Fitting an antibody to a DUF2147 domain, one edit at a time

The surface this binder covers has two characters. One part is a set of strands carrying lysines and arginines, with a glutamate among them; the other is a loop rich in methionine, valine, isoleucine and leucine. It belongs to a DUF2147 domain-containing protein from Saprospiraceae, and the binder is an antibody Fv with a heavy chain (HC) and a light chain (LC). Every structure and every ranking here is a model's prediction, untested by experiment, so whether any design really binds is unknown.

Target sequence: MKYRISLFILLGIFVQSGFSQNAIGIWKNLDDSDGKEKSHIEIYEHNGKLRGKVIKLLPSATITKCDQCTGDKKGKSLVGMDILWDMVKVGNKWENGEILDPKSGKIYSCKIELDGKDKLKVRGFMGVSILGRTQTWYKVK

Starting design: VH: QVQLVQSGAEVKKPGSSVKVSCKASGGSNSLSDSAWSWVRQAPGQGLEWMGGIFYVFDETNYAQKFQGRVTITADESTSTAYMELSSLRSEDTAVYYCARYNAKDGDFVWGQGTTVTVSS VL: DIQMTQSPSSVSTSVGDRVTITCRASQDIDNQLAWYQQKPGKAPKLLIYDATKLQSGVPSRFSGSGSGTDFTLTISTLQPEDFATYYCQQIYFAPYTFGGGTKVDIK

Predicted complex (target, then binder):
């Protein structure tokens, strides 16, 4: 009778591990104008939604603090900062979240989608989608 | 409602430059919430995206075909965007349109077009 | 660059007909596609954004469908004012390229 609890723990782990695995990981973003690496972003799951945190700044990064941010992010170090949050899985994509541009302090609506095993398409937009742009982040591992 | 009024038609010689203006009126003057695109149409041809200035992303982007010949700028105090095309050739004969979106207005509008004729 | 292939290049049709125009992207652009109407001597007019969403003031006889690479504009019951040229544009990744256009002419 005591070992029936262990079976429920294994079943719970199985259900939990099947959620959000394909976008979780460490991704690098590149500057579209010169192709240099800017930062590494860790995408992780929190309360069933994806978030993204800056975990490393590369030498080509032009800023280390969010001087243009508002609220509790103003003037804070970029390393350790969440810049992507509240991404909800919708079909095979993630939507309804937001992304911060630390350089401008602006917050955009966000959509993300996997492109194969090693690419993540990240689209920021403001208002209607016609005012948006898409970036590609690359798997670090 | 928001209107875009472009500068008048121009006749230019090959090798010269043209600068077309596009003034917004009747809406928000907030440049930081705006994006402007320039699109041209040669006689009897389709629409061709040339480039844009996207203040919402602090970004200017040009189609590769025009890279090095086109410069897109804007003036916040007058709510006016500009497109300058240099080293003109006969193939640049077209109607040039600006288009603007501003997130505070929610409007996506086009200018009336500016005819540029390049001939010797 | 993302190439947008639009078909047909022209269609001759009558008031009351159903008109279908297709647009194919050279790569997946999600739903980041706009449709425009252009009449001779006039600026283009936005009809549809995000592949399926009607712009304010556009009649409900216009509809858009598709995602990924294949998109369709449908005019359910053509009206006299709908004789025009129609363009798709991808807004996914710069340069934001247009399709070649479809001229809808009176038969």
């Amino acid at each position: 009778m005591k070992y029936r609890i262990s079976l429920f723990i294994l079943l719970g782990i199985f259900v939990q591990s099947g959620f959000s695995q394909n976008a979780i990981g460490i991704w690098k973003n590149l500057d579209d104008s010169d192709g240099k690496e800017k930062s590494h972003i860790e995408i992780y799951e929190h309360n069933g939604k994806l978030r993204g945190k800056v975990i490393k700044l590369l030498p080509s990064a032009t800023i280390t603090k969010c001087d243009q941010c508002t609220g509790d992010k103003k003037g804070k170090s970029l390393v350790g900062m969440d810049i992507l949050w509240d991404m909800v899985k919708v079909g095979n994509k993630w939507e309804n979240g937001e992304i911060l541009d630390p350089k401008s302090g602006k917050i955009y609506s966000c959509k993300i989608e996997l492109d194969g095993k090693d690419k993540l398409k990240v689209r920021g937009f403001m208002g209607v989608s016609i005012l948006g742009r898409t970036q590609t982040w690359y798997k670090v591992k | 409602q928001v209107q875009l009024v472009q500068s008048g038609a121009e006749v230019k010689k090959p090798g010269s430059s043209v600068k077309v203006s596009c003034k917004a009126s009747g809406g928000s003057n907030s440049l930081s919430d705006s994006a402007w695109s320039w699109v041209r149409q040669a006689p009897g041809q389709g629409l061709e995206w040339m480039g844009g200035i996207f203040y919402v992303f602090d970004e200017t982007n040009y189609a590769q075909k025009f890279q090095g010949r086109v410069t897109i700028t804007a003036d916040e105090s007058t709510s006016t965007a500009y497109m300058e095309l240099s080293s003109l050739r006969s193939e640049d004969t077209a109607v040039y349109y600006c288009a603007r979106y501003n997130a505070k207005d929610g409007d996506f509008v086009w200018g009336q077009g500016t005819t540029v004729t390049v001939s010797s | 660059d993302i190439q947008m292939t639009q078909s047909p290049s022209s269609v001759s049709t009558s008031v009351g007909d159903r008109v279908t125009i297709t647009c194919r992207a050279s790569q997946d652009i999600d739903n980041q596609l706009a449709w425009y109407q252009q009449k001779p001597g006039k600026a283009p007019k936005l009809l549809i954004y995000d592949a399926t969403k009607l712009q304010s003031g556009v009649p409900s006889r216009f509809s858009g469908s598709g995602s990924g690479t294949d998109f369709t504009l449908t005019i359910s019951t053509l009206q006299p004012e709908d004789f025009a040229t129609y363009y798709c544009q991808q807004i996914y990744f710069a340069p934001y390229t247009f399709g070649g256009g479809t001229k809808v002419d009176i038969k």

Residues are numbered sequentially along each chain, not by an antibody scheme. The starting design is the first current lead. Each new design edits the current lead and replaces it only if its predicted affinity is higher.

The first edit is HC F57Y, in CDR-H2. Phe57 lies against the target's Tyr108, Gly124, Leu131, Gly132 and Arg133, a broad contact for one side chain. Predicted affinity falls sharply, and the lead stays as it was. The model no longer places Tyr57 with any confidence, so there are no new contacts to read. The edit adds only a hydroxyl, and one possible reason is that this polar group sits poorly where the bare ring did.

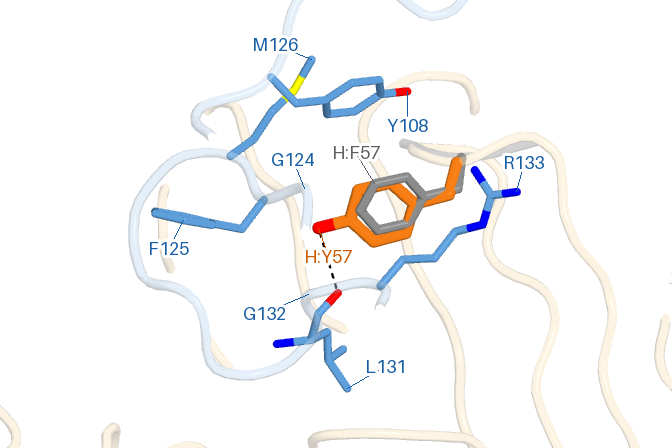
HC F57Y, with the old side chain in gray, the new one in orange and the target's Tyr108, Gly124, Leu131, Gly132 and Arg133 among the residues in blue. Here and below, any dashes link polar atoms that lie close in one sampled model; the text follows the consensus of the predictions, so the two can differ.

In CDR-H3, the edit is HC Y101M. Tyr101 touches three hydrophobic residues of the target loop: Val128, Ile130 and Leu131. With methionine there, predicted affinity rises, and this design becomes the current lead. Met101 keeps Ile130 and Leu131 but gives up Val128, so the gain does not come from more contacts. A flexible, nonpolar side chain may simply suit this greasy loop better than a ring with a hydroxyl.

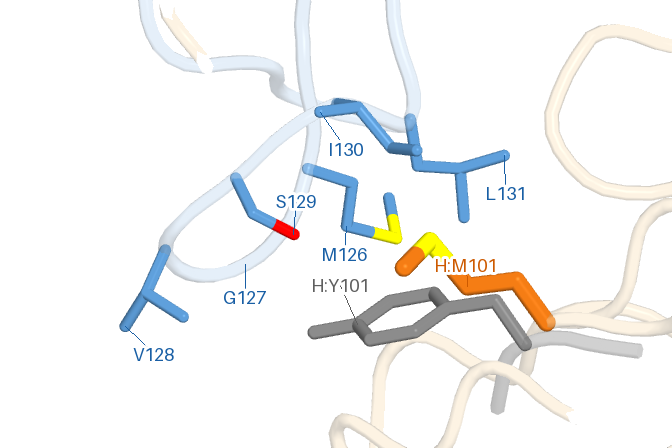
HC Y101M beside the target's Val128, Ile130 and Leu131.

Two edits come together in HC Y55F/LC Q32I. HC Tyr55, in CDR-H2, makes a hydrogen bond to target Lys106 through its backbone. LC Gln32, in CDR-L1, hydrogen-bonds to Arg123 and lies against it. Predicted affinity rises again, and the pair is carried forward. Phe55 keeps the backbone bond, as expected when only the side chain changes. Ile32 loses its hydrogen bond but now touches Ile130 as well as Arg123, and HC Asp58 is no longer close to the target's like-charged Asp101. The new hydrophobic contact is a plausible source of the gain, though the two edits are not separated.

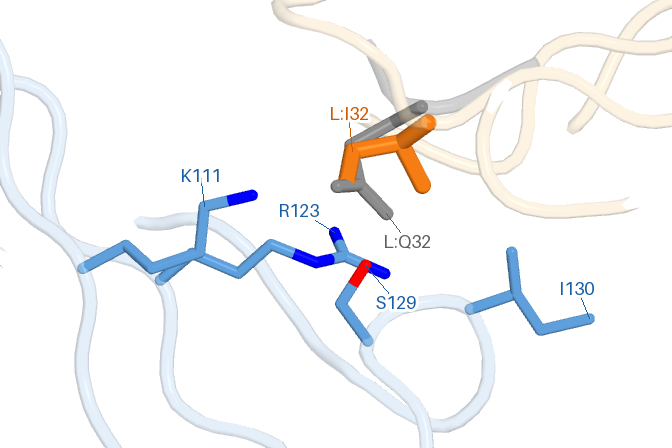
LC Q32I near the target's Arg123, Ser129 and Ile130.

LC D28W changes another CDR-L1 position. Asp28 sits close to the target's Glu113, two negative charges near each other, so removing one looks reasonable. Predicted affinity nevertheless falls, and the lead is unchanged. Trp28 lies against Glu113. A large, mostly nonpolar ring probably gains little from a charged partner.

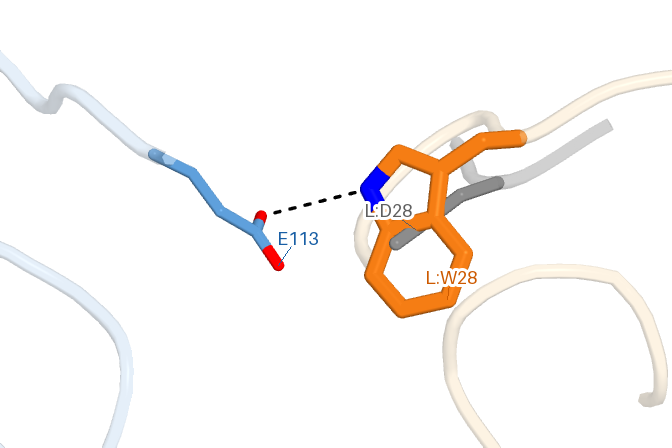
LC D28W beside the target's Glu113.

HC F57Y/D58E returns to position 57 in the newer lead and adds a longer acid next door. Phe57 still covers Tyr108, Gly124, Leu131, Gly132 and Arg133, while Asp58 makes only marginal contact with Ser104 and Lys106. Predicted affinity stays about level, and the lead is kept. This time Tyr57 is placed: its side chain hydrogen-bonds to the backbone of Gly132, and it touches Gly132 and Arg133 but not the other three residues. Glu58 is as marginal as Asp58 was. The new hydrogen bond may offset the lost contact, but the data do not show why tyrosine fares so differently here than in the starting design.

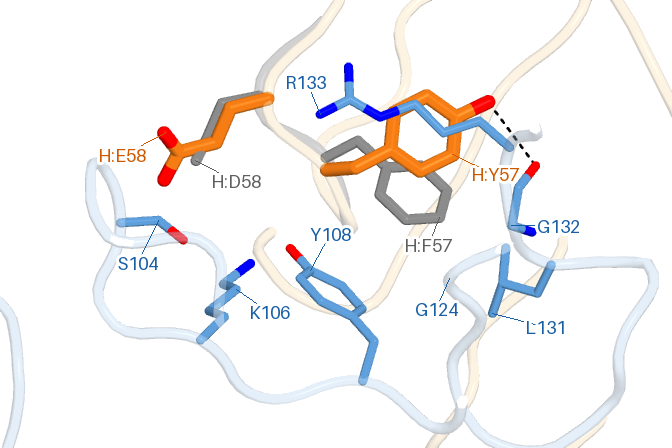
HC F57Y/D58E with the target's Lys106, Tyr108, Gly132 and Arg133 among the residues shown.

HC M101R/LC D30E puts one edit on each chain. Met101 touches Ile130 and Leu131. LC Asp30 forms salt bridges with Lys93 and Lys111, though it also sits near Glu113. Predicted affinity falls sharply, and the lead stays. Arg101 keeps only Ile130. Glu30 loses both salt bridges yet remains near Glu113, and neighboring LC Asn31 loses its hydrogen bond to Lys111. A positive charge among hydrophobic residues is a likely cost, but the share of each edit is unknown.

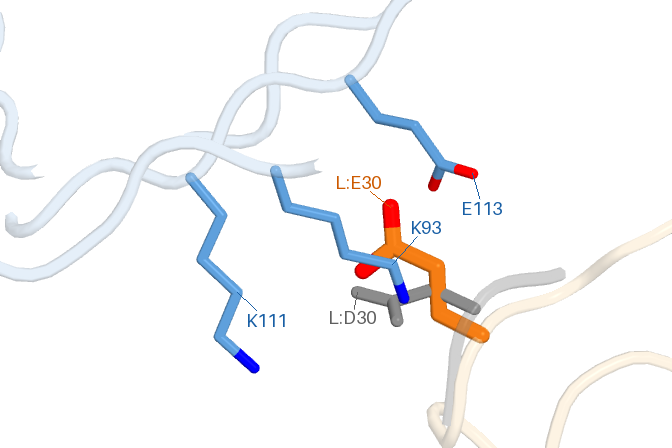
LC D30E, from the paired design, near the target's Lys93, Lys111 and Glu113.

HC V56I/LC Y92E also spans both chains. Val56 makes a backbone hydrogen bond to Tyr108 and lies against Met126 and Leu131. LC Tyr92, in CDR-L3, bonds through its backbone to Arg123 and Thr134 and rests on Thr134. Predicted affinity rises, and this design becomes the current lead. Ile56 repeats the contacts of Val56. Glu92 forms a salt bridge with Lys121, touches Lys121 and Thr134, and keeps the backbone bond to Arg123 but not the one to Thr134. LC Asp28 now pairs with Lys121 too, and LC Phe93 touches it, while HC Phe57 loses Leu131. An acid facing a lysine is a natural explanation, although V56I may contribute.

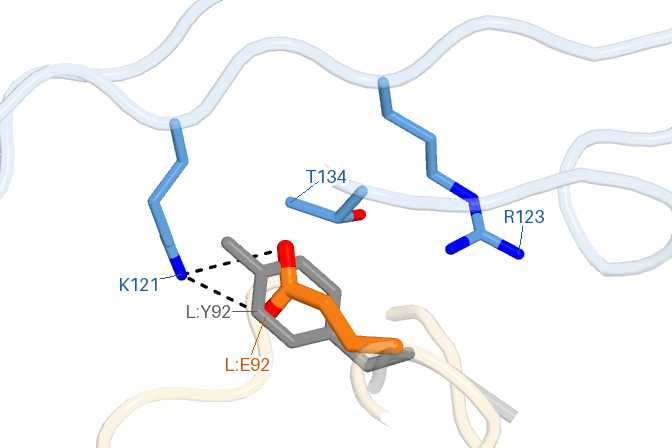
LC Y92E near the target's Lys121, Arg123 and Thr134.

In HC A35S/LC Y96R, both starting residues sit at the margin: Ala35 grazes Leu131, and Tyr96 grazes Gly132 and Arg133. Predicted affinity falls, and the lead is kept. Ser35 is no closer than alanine was. The Arg96 side chain gains a hydrogen bond to the backbone of Gly132, and HC Ile56 gains Tyr108, but LC Asp50 loses its hydrogen bond to Ser129 and LC Ile91 its backbone bond to Arg123. Arginine near the target's own Arg133 may also be repelled, though the edits are not tested apart.

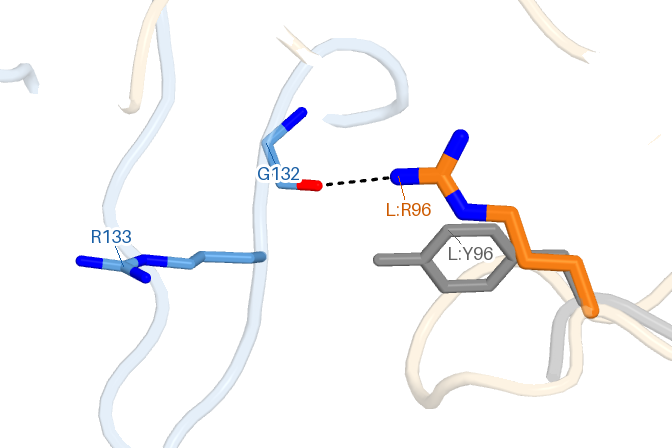
LC Y96R beside the target's Gly132 and Arg133.

LC I91V/E92W/F93W alters three neighbors in CDR-L3. Ile91 bonds to Arg123 through its backbone and touches Ile130; Glu92 holds its salt bridge with Lys121; Phe93 lies against Lys121 and Thr134. Predicted affinity falls, and the lead remains. Val91 keeps both contacts of isoleucine. Trp92 covers Lys121, Arg123 and Thr134 and regains the backbone bond to Thr134, but its salt bridge is gone, as are both bonds from Asp28 to Lys121. Trp93 keeps only Thr134. Elsewhere, HC Met101 gains Val128 and LC Ile32 gains Ser129. The contacts do not show which edit is responsible.

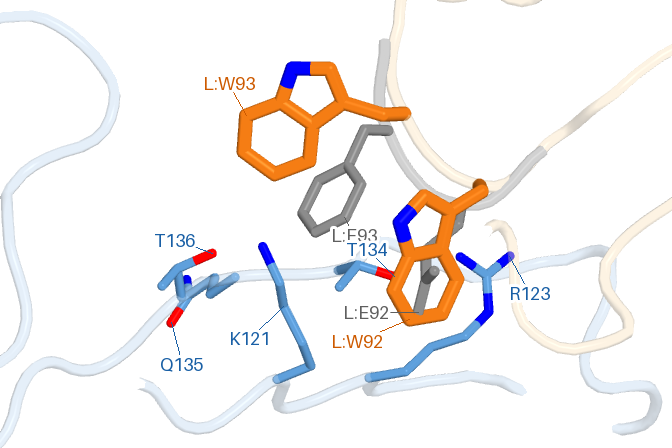
LC E92W/F93W, from the triple edit, near the target's Lys121, Arg123 and Thr134.

HC A35M/LC E92W tests tryptophan at 92 without the other two light-chain edits. Ala35 still only grazes Leu131, and Glu92 still pairs with Lys121. Predicted affinity holds about level, so the lead does not change. Met35 now rests firmly on Leu131. Trp92 makes the same contacts as before, and the salt bridges from positions 92 and 28 to Lys121 are again lost. HC Met101 loses Ile130, while LC Ile32 gains Ser129. The wider contact of the ring may make up for the missing charge pairs.

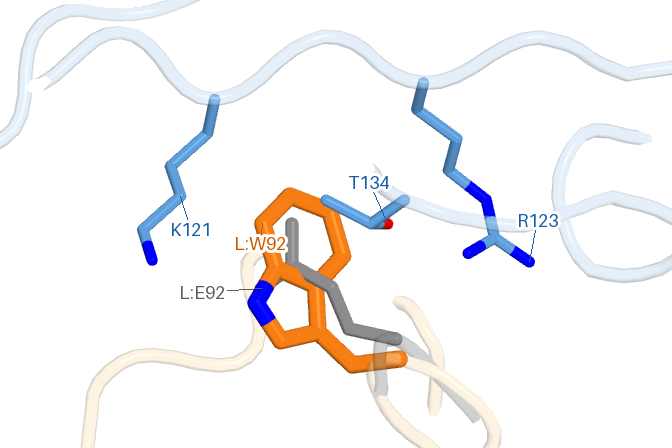
LC E92W, from the paired design, near the target's Lys121, Arg123 and Thr134.

HC A35M is then made alone, starting from the same slight contact between Ala35 and Leu131. Predicted affinity is again about unchanged, and the lead stands. Met35 rests on Leu131 as it did in the pair. One more hydrophobic contact here seems to be worth little by itself.

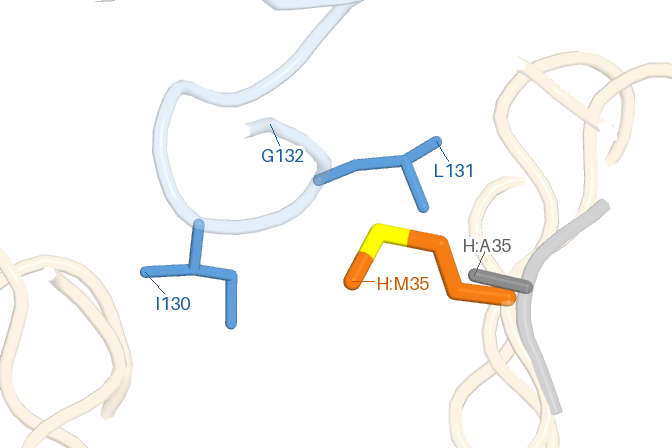
HC A35M beside the target's Ile130, Leu131 and Gly132.

HC A35M/G106L/LC I91V joins that edit to two others. HC Gly106, in CDR-H3, has no steady contact with the target; LC Ile91 has its backbone bond to Arg123 and touches Ile130. Predicted affinity rises, and all three edits are carried forward. Met35 covers Leu131, Leu106 reaches Val128, and Val91 keeps the contacts of isoleucine. HC Phe108 gains Leu131, HC Ile56 trades Leu131 for Tyr108, HC Met101 loses Ile130, and LC Ile32 gains Ser129. Since A35M alone changes little, the gain likely needs G106L, I91V or the combination; leucine meeting a valine is the clearest new contact.

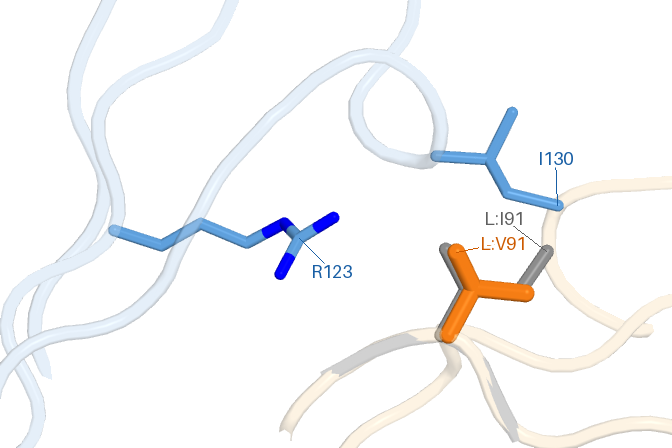
LC I91V, from the triple edit, near the target's Arg123 and Ile130.

HC A103L/LC I29M/I32W enlarges or reshapes three nonpolar side chains. HC Ala103 touches Met126, LC Ile29 only skims Lys121, and LC Ile32 lies against Arg123, Ser129 and Ile130. Predicted affinity falls sharply, and the lead is kept. Leu103 adds Leu131, and Met29 is as marginal as before. Trp32 touches Lys111, Arg123 and Ser129 but loses Ile130. The salt bridges from LC Asp28 to Lys121 and from LC Asp30 to Lys111 disappear, despite some gains elsewhere. The bulky tryptophan may disturb these nearby acids, but the edits are not isolated.

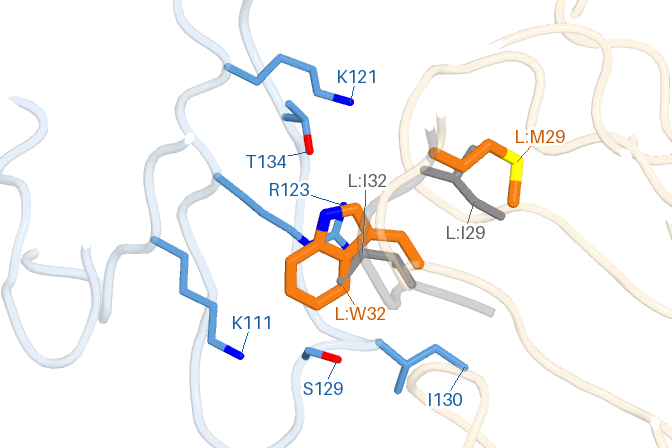
LC I29M/I32W, from the triple edit, near the target's Lys111, Lys121, Arg123 and Ile130.

HC D33V swaps a charged CDR-H1 residue for a nonpolar one. Asp33 lies against Met126. Predicted affinity is about the same, and the lead stays. Val33 keeps that one contact. The charge has no partner on the target in the model, which may be why losing it matters little.

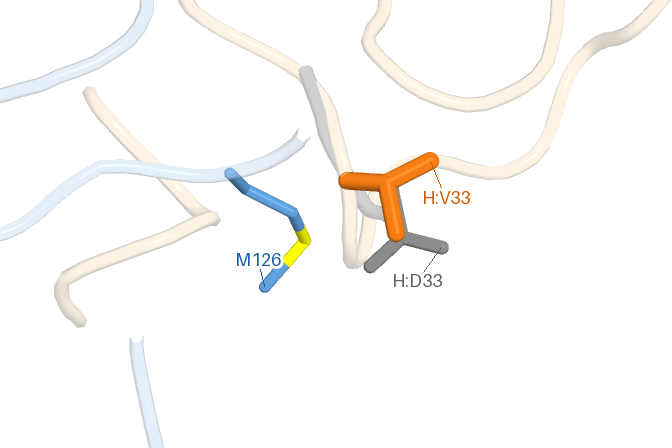
HC D33V beside the target's Met126.

HC M35V shortens the side chain that rests on Leu131. Predicted affinity barely moves, and the lead is retained. Val35 still touches Leu131. HC Ile56 regains Leu131 but loses Tyr108 and its backbone bond to Lys106. Either nonpolar side chain appears to serve here.

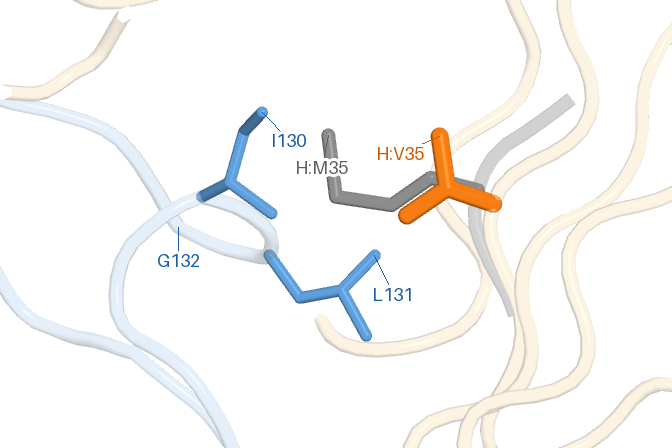
HC M35V near the target's Ile130, Leu131 and Gly132.

LC Y49F is a framework edit. Tyr49 lies against Val128 and Ile130. Predicted affinity stays level, and the lead is unchanged. Phe49 makes the same two contacts, so the ring, not the hydroxyl, probably does the work.

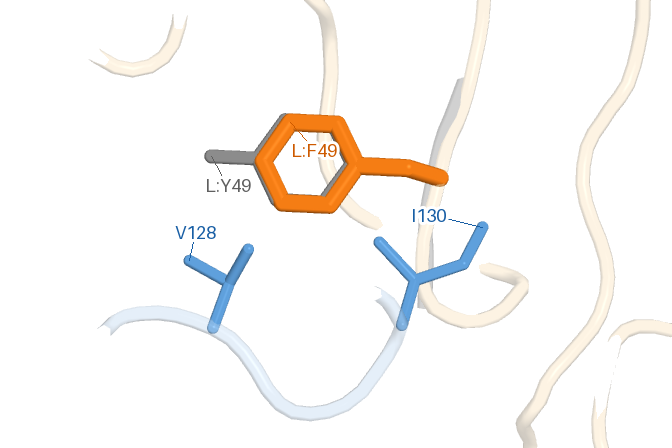
LC Y49F beside the target's Val128 and Ile130.

LC D30S removes the acid that pairs with Lys93 and Lys111 and sits near Glu113. Predicted affinity is about even, and the lead remains. Ser30 gives up both salt bridges but hydrogen-bonds to Glu113 and Lys121, while HC Phe108 loses Leu131. Relief from the nearby like charge, together with the new bonds, may balance the loss.

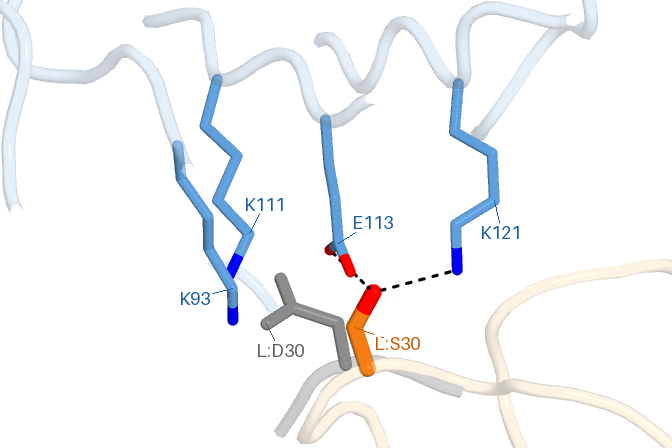
LC D30S near the target's Lys93, Lys111, Glu113 and Lys121.

The overall best is therefore the design that took in HC A35M/G106L/LC I91V. It differs from the start by HC A35M, Y55F, V56I, Y101M and G106L, and by LC Q32I, I91V and Y92E. Its predicted affinity is far above that of the starting design.

Final design: VH: QVQLVQSGAEVKKPGSSVKVSCKASGGSNSLSDSMWSWVRQAPGQGLEWMGGIFFIFDETNYAQKFQGRVTITADESTSTAYMELSSLRSEDTAVYYCARMNAKDLDFVWGQGTTVTVSS VL: DIQMTQSPSSVSTSVGDRVTITCRASQDIDNILAWYQQKPGKAPKLLIYDATKLQSGVPSRFSGSGSGTDFTLTISTLQPEDFATYYCQQVEFAPYTFGGGTKVDIK

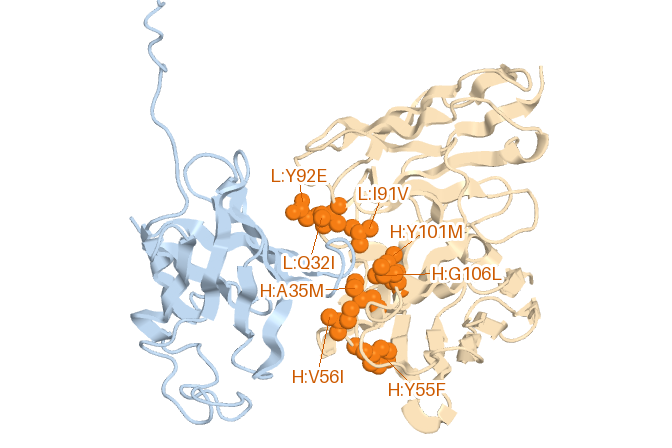
The whole final complex, with the target in pale blue, the binder in pale orange and the side chains that differ from the start as orange spheres.

What the predictions favor is a binder that matches the two characters of this surface. Toward Met126, Val128, Ile130 and Leu131, they favor nonpolar side chains: HC 35, 56, 101, 103, 106 and 108, with LC 32, 49 and 91. Methionine at HC 101 has the clearest support, because it is tested alone; the gains involving HC 106 and LC 32 come in company. Methionine and valine do equally well at HC 35, as do tyrosine and phenylalanine at LC 49.

Toward Lys93, Lys111 and Lys121, acids at LC 28, 30 and 92 fit the charge. They are not all indispensable: serine at LC 30 holds level, and so does tryptophan at LC 92 when paired with HC A35M. HC Glu59, never varied, pairs with Arg133. At HC 57, phenylalanine is the safer choice, since tyrosine does badly in one setting and holds level in another.

The predictions advise against tryptophan at LC 28. More tentatively, because other edits are present, they caution against arginine at HC 101 or LC 96, glutamate at LC 30 and tryptophan at LC 32. Size alone is a poor guide: a larger side chain helps only if it finds a matching partner without costing the contacts around it.